Mutating a minibinder against outer-membrane lipoprotein carrier protein

The target is the outer-membrane lipoprotein carrier protein of Gammaproteobacteria.

Target sequence: MKLFVTLLFIPNLVWADGVRAVEAFFAELETLQGGFQQQVRDGSGQMIEESFGTIQIQRPGKFHWQTSQPFVQVVVGDGDRIWIYDPDLEQVTVRRQDGALGNTPATLLTHEGALQQQFSLQPLDRAGHLSWVELTPKQGEGGFEQLLVAMDGEQLRIIQVEDSLGQRTRIELLDLMTNISLPDERFQFTPADGVDVVGDL

Starting binder sequence: GLKELLDLLFDYIIAGNKIMMKKVYDIMKSEYYEKIKERAKISPELKKFLEKYEKAEGTHKILAFDRLANILLREQ

Predicted starting complex, target first:
Amino acid sequence: MKLFVTLLFIPNLVWADGVRAVEAFFAELETLQGGFQQQVRDGSGQMIEESFGTIQIQRPGKFHWQTSQPFVQVVVGDGDRIWIYDPDLEQVTVRRQDGALGNTPATLLTHEGALQQQFSLQPLDRAGHLSWVELTPKQGEGGFEQLLVAMDGEQLRIIQVEDSLGQRTRIELLDLMTNISLPDERFQFTPADGVDVVGDL
Amino acid sequence: GLKELLDLLFDYIIAGNKIMMKKVYDIMKSEYYEKIKERAKISPELKKFLEKYEKAEGTHKILAFDRLANILLREQ
């Protein structure tokens, strides 16, 4: 009498492992360019803000985040300082880029090192074609209740943060291009003459 | 103190967390706005930016207050 060993075949390839996709994306990311749509919702799910703009990233630590609607704001991380420019106010605020930026979209996208060193990654079961992954900080609280990313195959599509007050910020990335060459000047900020600057010069 | 509130506000500004920006701003305003107005009587820089702050609306008002608070901190 032969012993039957039933090998349960689970077709692992039929769903891209969302956790593996997230890990690979952030491990391989050197540059990124795209548009974004940001929506902020309160605890009841009501949208209270919507903004649109462009994002560019160059690891390590460089980013250019420009909102064009509802008003223009430019945030530039040059690897040494973070510049916040509001042209309507003719105002620049600057800080050294040496502290914790929290778990913001810019922090995740500019993060040095493997994402799983700072976060536990767990897949979420959700309908649709996107693979949702929850990121939970391994150390400390991080200042938020939930951090999610959504992958479309191997491409990042959504970053979503919920804070301790129930505010949910959802950023959808649009027309994303990764690992392309970007000019260095994109990540440099020089205040124009007459623009007031305050902070850590 | 003021430095710590400014650090929090900066972090929330770059995060785009407008609700937390408003909450930090409300605390800073309640603690420092009267001091800023009194100091503006003798500080031309504070007076200039106080006038800009008072005209600002919405998120721009929070950003303009961030400027005032940074000037106050520097003058202390």

Every structure here, and every gain, loss or lack of change, is computed rather than measured.

What happens when the starting binder receives F49Y in helix 3 and N70R in helix 4? The pair is predicted to be beneficial, and this mutant becomes the incumbent, the design on which further mutations are made. Y49 only grazes target D196, against which F49 rested, while R70 keeps the contact with target V198. The binder shifts, its D11 taking over from its D7 in a salt bridge to target R95 and its I14 reaching target V75. The gain may come from this repositioning, but neither mutation can be credited alone.

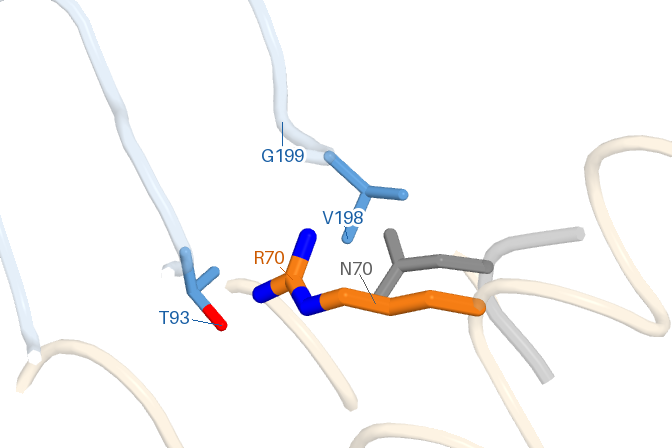
N70R beside target T93, V198 and G199, with the old side chain gray, the new one orange and target residues blue. These views use one predicted model apiece and draw its polar contacts as dashes; some don't hold up in repeat predictions, and the text doesn't count them.

How does F10E, which puts an acid in helix 1, compare? It is predicted to be neutral, so the incumbent stays. The ring lay against target I82, I84, T93 and R95, whereas glutamate keeps only R95 and forms a salt bridge with it. That pairing plausibly offsets the lost hydrophobic packing.

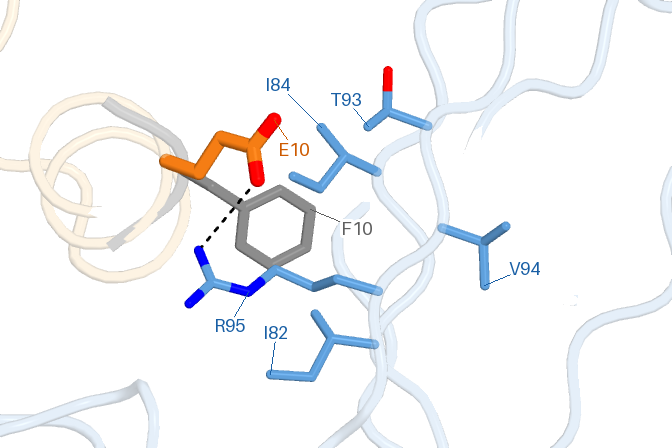
F10E with target I82, I84, T93 and R95.

What about D7Q together with R70Y? This mutant is a poorer predicted binder. Y70 adds hydrogen bonds to target G199 and D200, but Q7 loses the backbone hydrogen bond to target R95, and binder D11 loses its salt bridge there. The new contacts, including one between binder D66 and that arginine, apparently do not repay the losses.

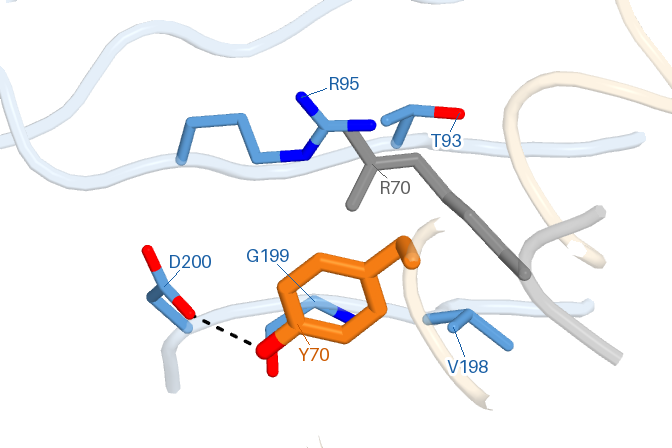
R70Y with target R95, V198, G199 and D200.

Do I13M in helix 1 and D66E in helix 4 make a difference? They are expected to reduce affinity sharply. Methionine meets target I84 as isoleucine did, and E66 gains a hydrogen bond to target T93. Binder N17 loses its hydrogen bond to target E145, but the contacts do little to explain so large a drop.

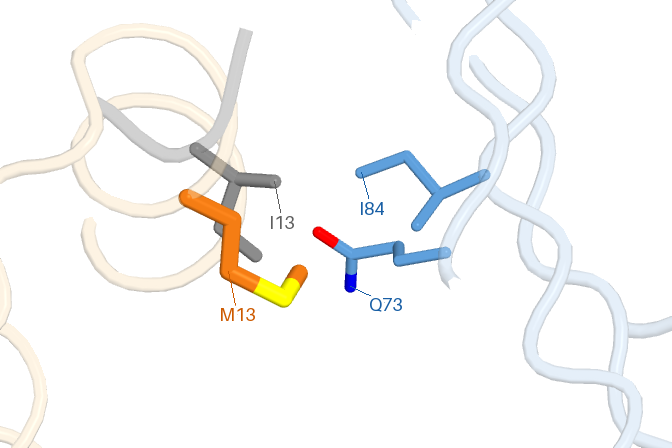
I13M beside target Q73 and I84.

What follows when D11Y replaces an acid in helix 1 with an aromatic ring? The mutation is predicted to be severely damaging. Tyrosine settles against target L101, G102 and T104, giving up the salt bridge to target R95, and binder D7 also loses hold of that arginine. Packing in this neighborhood seems a poor substitute for those polar contacts.

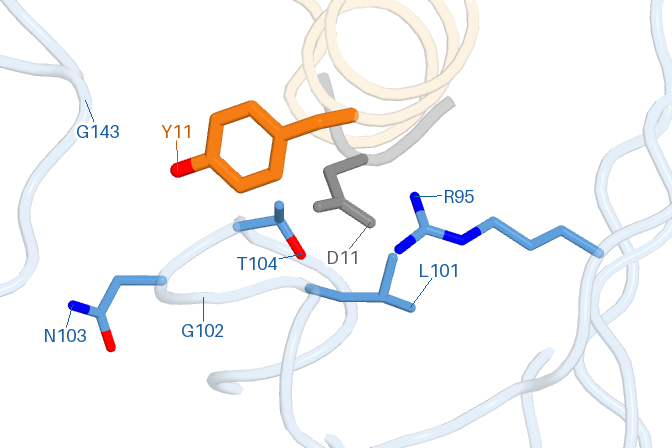
D11Y with target R95, L101, G102 and T104.

How does helix 4 respond to the smaller side chains of H60S and L63V? Binding is predicted to weaken greatly. In the incumbent, H60 nestles among target F71, D88 and L89 and hydrogen-bonds to target D86, while binder L63 makes a backbone hydrogen bond to target Q91. The mutant cannot be placed reliably on the target, so its contacts are unknown.

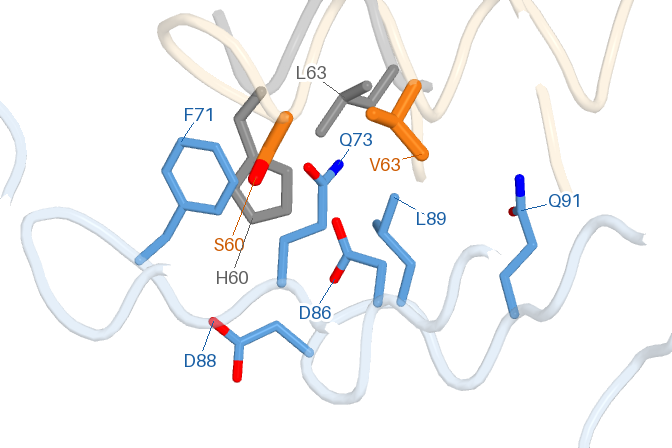
H60S and L63V with target F71, D86, D88, L89 and Q91.

And what of the larger side chains of A15W and L63Y? These are predicted to be strongly deleterious. Where alanine touched only target T104, tryptophan also reaches target F63, L101, A106 and T110, and binder Y63 adds a hydrogen bond to target Q73. Meanwhile binder N17 and K18 lose target E145 and V40, respectively. The added bulk may disturb the neighboring fit, though either mutation could be responsible.

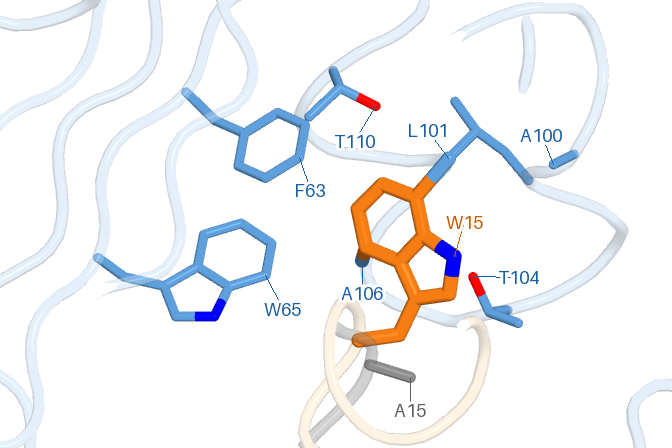
A15W among target F63, L101, T104, A106 and T110.

What does K18L do in helix 2? It is expected to reduce affinity. Lysine lay along target Q38 and V40 and formed a salt bridge with target E49. Leucine merely touches that glutamate, probably a poor exchange because a hydrocarbon cannot complement its charge.

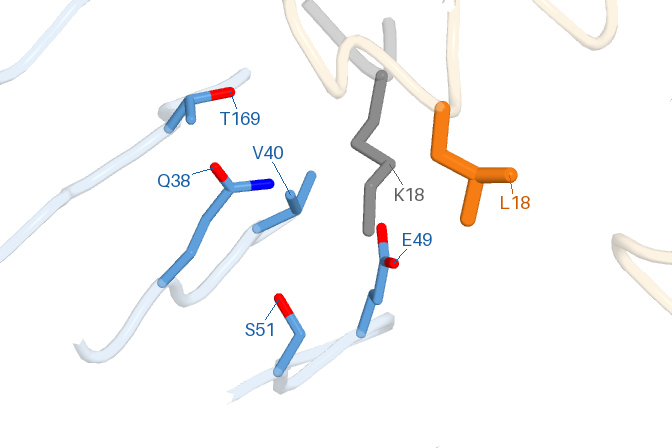
K18L with target Q38, V40 and E49.

Suppose H60E is combined with R70N, which restores the starting asparagine? The result is a far poorer predicted binder, with no dependable bound arrangement. Glutamate would replace a histidine that sits by target D86 and D88, so charge repulsion is a reasonable guess, although R70N may contribute.

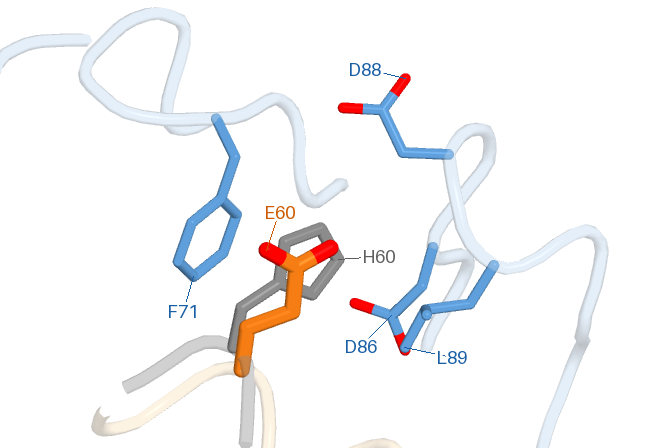
H60E with target F71, D86, D88 and L89.

How do K18T and R70P fare together? They are predicted to be highly damaging. Threonine touches target E49 but, like leucine, cannot form the salt bridge. Proline still meets target V198, yet it tends to distort helices, which may be why binder L63 loses its backbone hydrogen bond to target Q91.

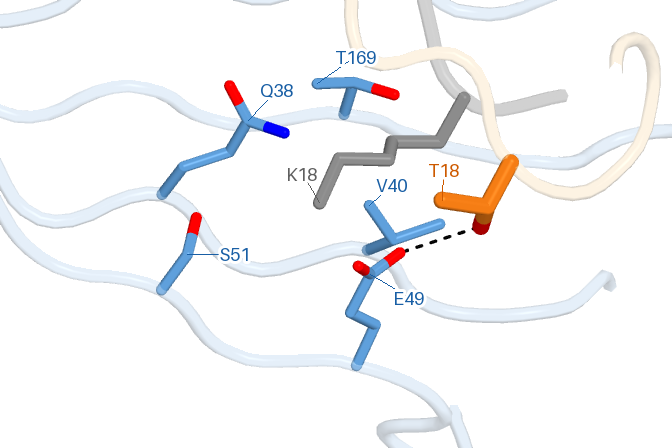
K18T with target Q38, V40 and E49.

What if position 10 takes the shorter acid, through F10D? This mutation is predicted to weaken binding. Like glutamate, aspartate gives up the ring's contacts with target I82, I84 and T93, but it touches target R95 without forming a salt bridge. It may be too short to earn the same compensation.

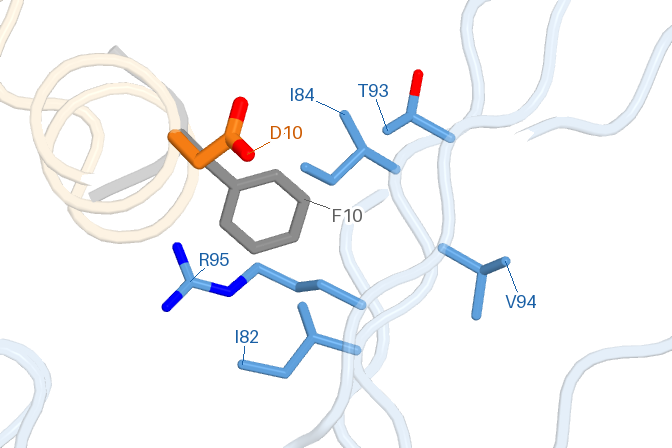
F10D with target I82, I84, T93 and R95.

What comes of pairing I19K with H60F? Affinity is expected to fall steeply, and the mutant's position on the target is uncertain. I19 had rested against target Q167 and R168, where lysine could meet repulsion. Phenylalanine keeps a ring at binder position 60 but cannot reproduce the hydrogen bond to target D86. Either effect could matter.

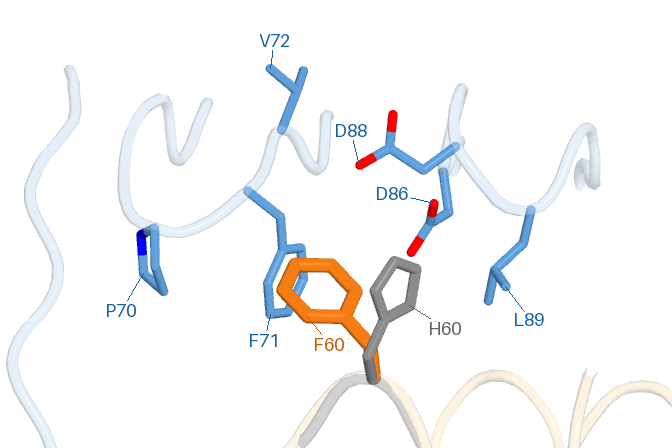
H60F, laid onto the incumbent's pose, with target F71, D86, D88 and L89.

Does lengthening an acid by one carbon, as D11E does, change anything? It is predicted to be strongly deleterious. The salt bridge to target R95 survives, while binder N17 loses target E145 and binder K18 loses target V40. The longer side chain may nudge the binder out of place, but the size of the effect is not well explained.

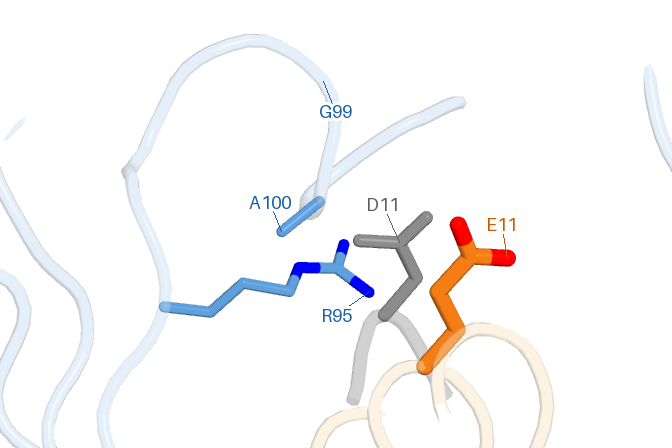
D11E beside target R95, G99 and A100.

Where do L63R and R67K, both in helix 4, lead? They are predicted to strengthen binding, and this mutant becomes the incumbent. R63 trades leucine's backbone hydrogen bond to target Q91 for a salt bridge with target D86 and a hydrogen bond to target T93. K67 keeps the salt bridge to target D196 and hydrogen-bonds to the backbone of target L89 and E90 instead of V92. The binder shifts, and its G16 and K18 gain backbone hydrogen bonds to target Q167. Extra positive charge plausibly suits this acidic surface, though the credit belongs to the pair.

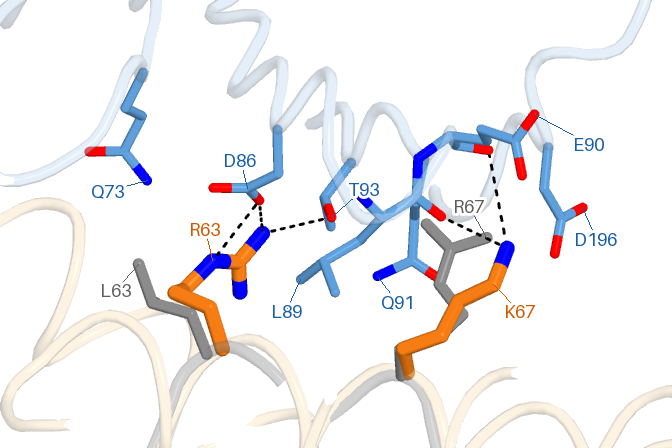
L63R and R67K, with the old binder laid onto the new pose, beside target D86, L89, E90, T93 and D196.

What is the effect of I14F in helix 1? It is expected to enhance affinity and is carried into a new incumbent. Isoleucine touched target I82 and I84, and phenylalanine extends that reach to target T93, V94 and R95. Binder F10 gives up target I84 and V94 and meets target G199. The broad ring at position 14 appears to cover this largely hydrophobic strand surface better.

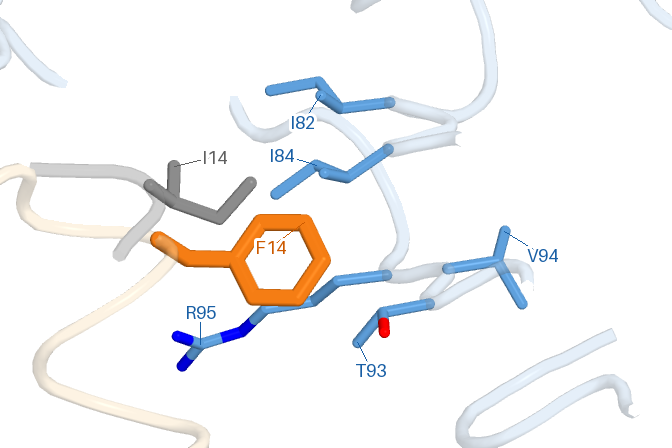
I14F with target I82, I84, T93, V94 and R95.

How do A15L and T59Y compare with this incumbent? They are predicted to be tolerated, with no clear gain, and are not kept. L15 only skims the target loop around T104, much as alanine did. Y59 loses threonine's hydrogen bond to target E49, perhaps balanced by a new one between binder N17 and target D163.

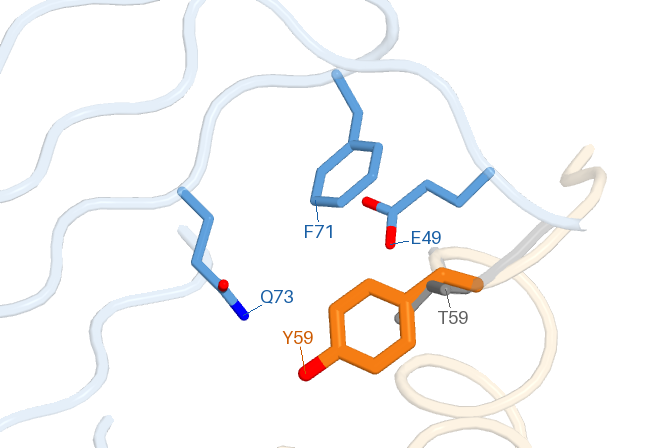
T59Y with target E49, F71 and Q73.

What happens with N17L in the binder's loop and I19H in helix 2? The pair is predicted to be deleterious. L17 moves onto target T104 and P105, while H19 leaves target D42 and Q167 for target G143, F144 and D163. As the binder shifts, its F14 loses target I84 and T93, suggesting that the new contacts come at the expense of better ones.

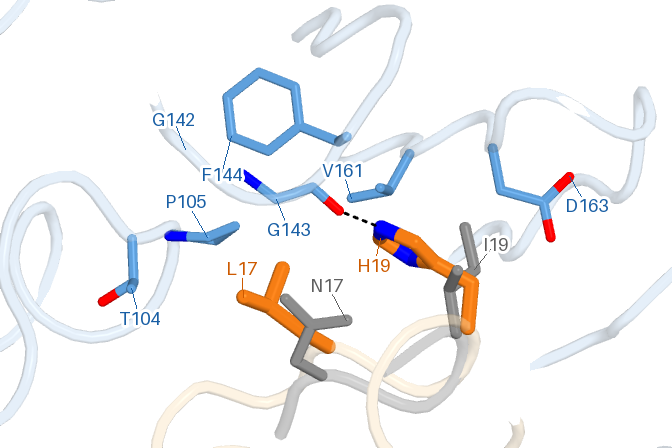
N17L and I19H, with the old binder laid onto the new pose, beside target T104, P105, G143, F144 and D163.

And if F10K accompanies the reversal R63L? The combination is predicted to be neutral, leaving the incumbent in place. K10 retains only target T93. L63 gives up target D86 and T93 to lean on target F71, while binder H60 moves its hydrogen bond from target D88 to D86. The R63 salt bridge therefore seems replaceable, at least in this combination.

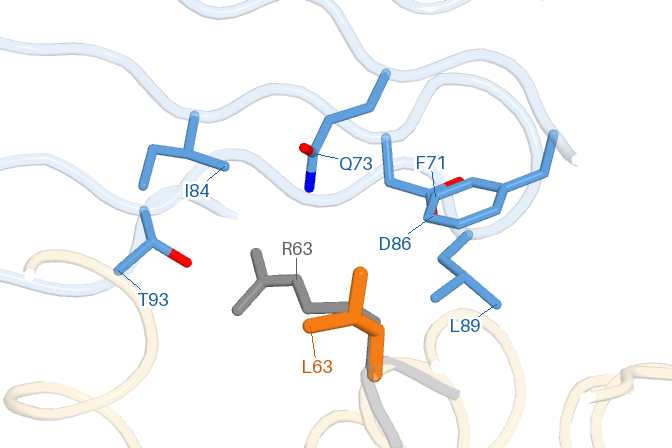
R63L with target F71, D86 and T93.

The best design overall carries I14F, F49Y, L63R, R67K and N70R, and is a far better predicted binder than the starting design.

Final binder sequence: GLKELLDLLFDYIFAGNKIMMKKVYDIMKSEYYEKIKERAKISPELKKYLEKYEKAEGTHKIRAFDKLARILLREQ

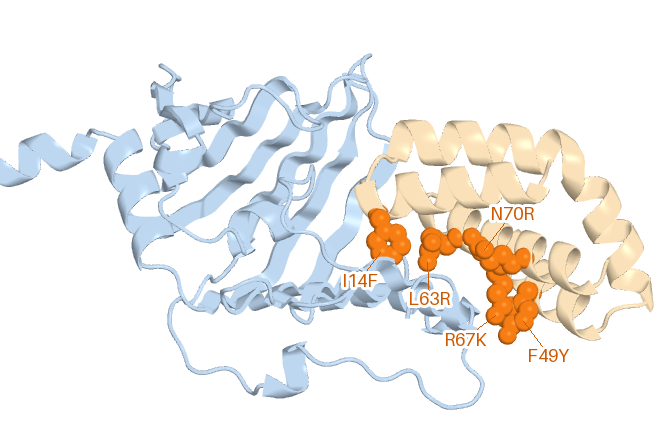
The final complex, with the target pale blue, the binder pale orange and the side chains that differ from the start as orange spheres.

The predictions favor a binder that covers the target's hydrophobic strand surface and complements the acids nearby. Phenylalanine at binder position 14, over target I82, I84 and T93 to R95, is the one improvement isolated by a single mutation. Binder position 10 is more permissive, accepting a ring or a glutamate that pairs with target R95, though aspartate does worse. Aspartate is preferred at binder position 11, and lysine at 18, facing target E49.

On helix 4, the predictions favor H60 against target F71, D88 and L89, along with R63 near target D86, K67 near target D196 and R70 on target V198, although all of this evidence comes from paired mutations. They argue against replacing binder H60, removing the charge of binder K18, putting proline in helix 4, or adding bulk toward the target's T104 loop at the cost of established contacts.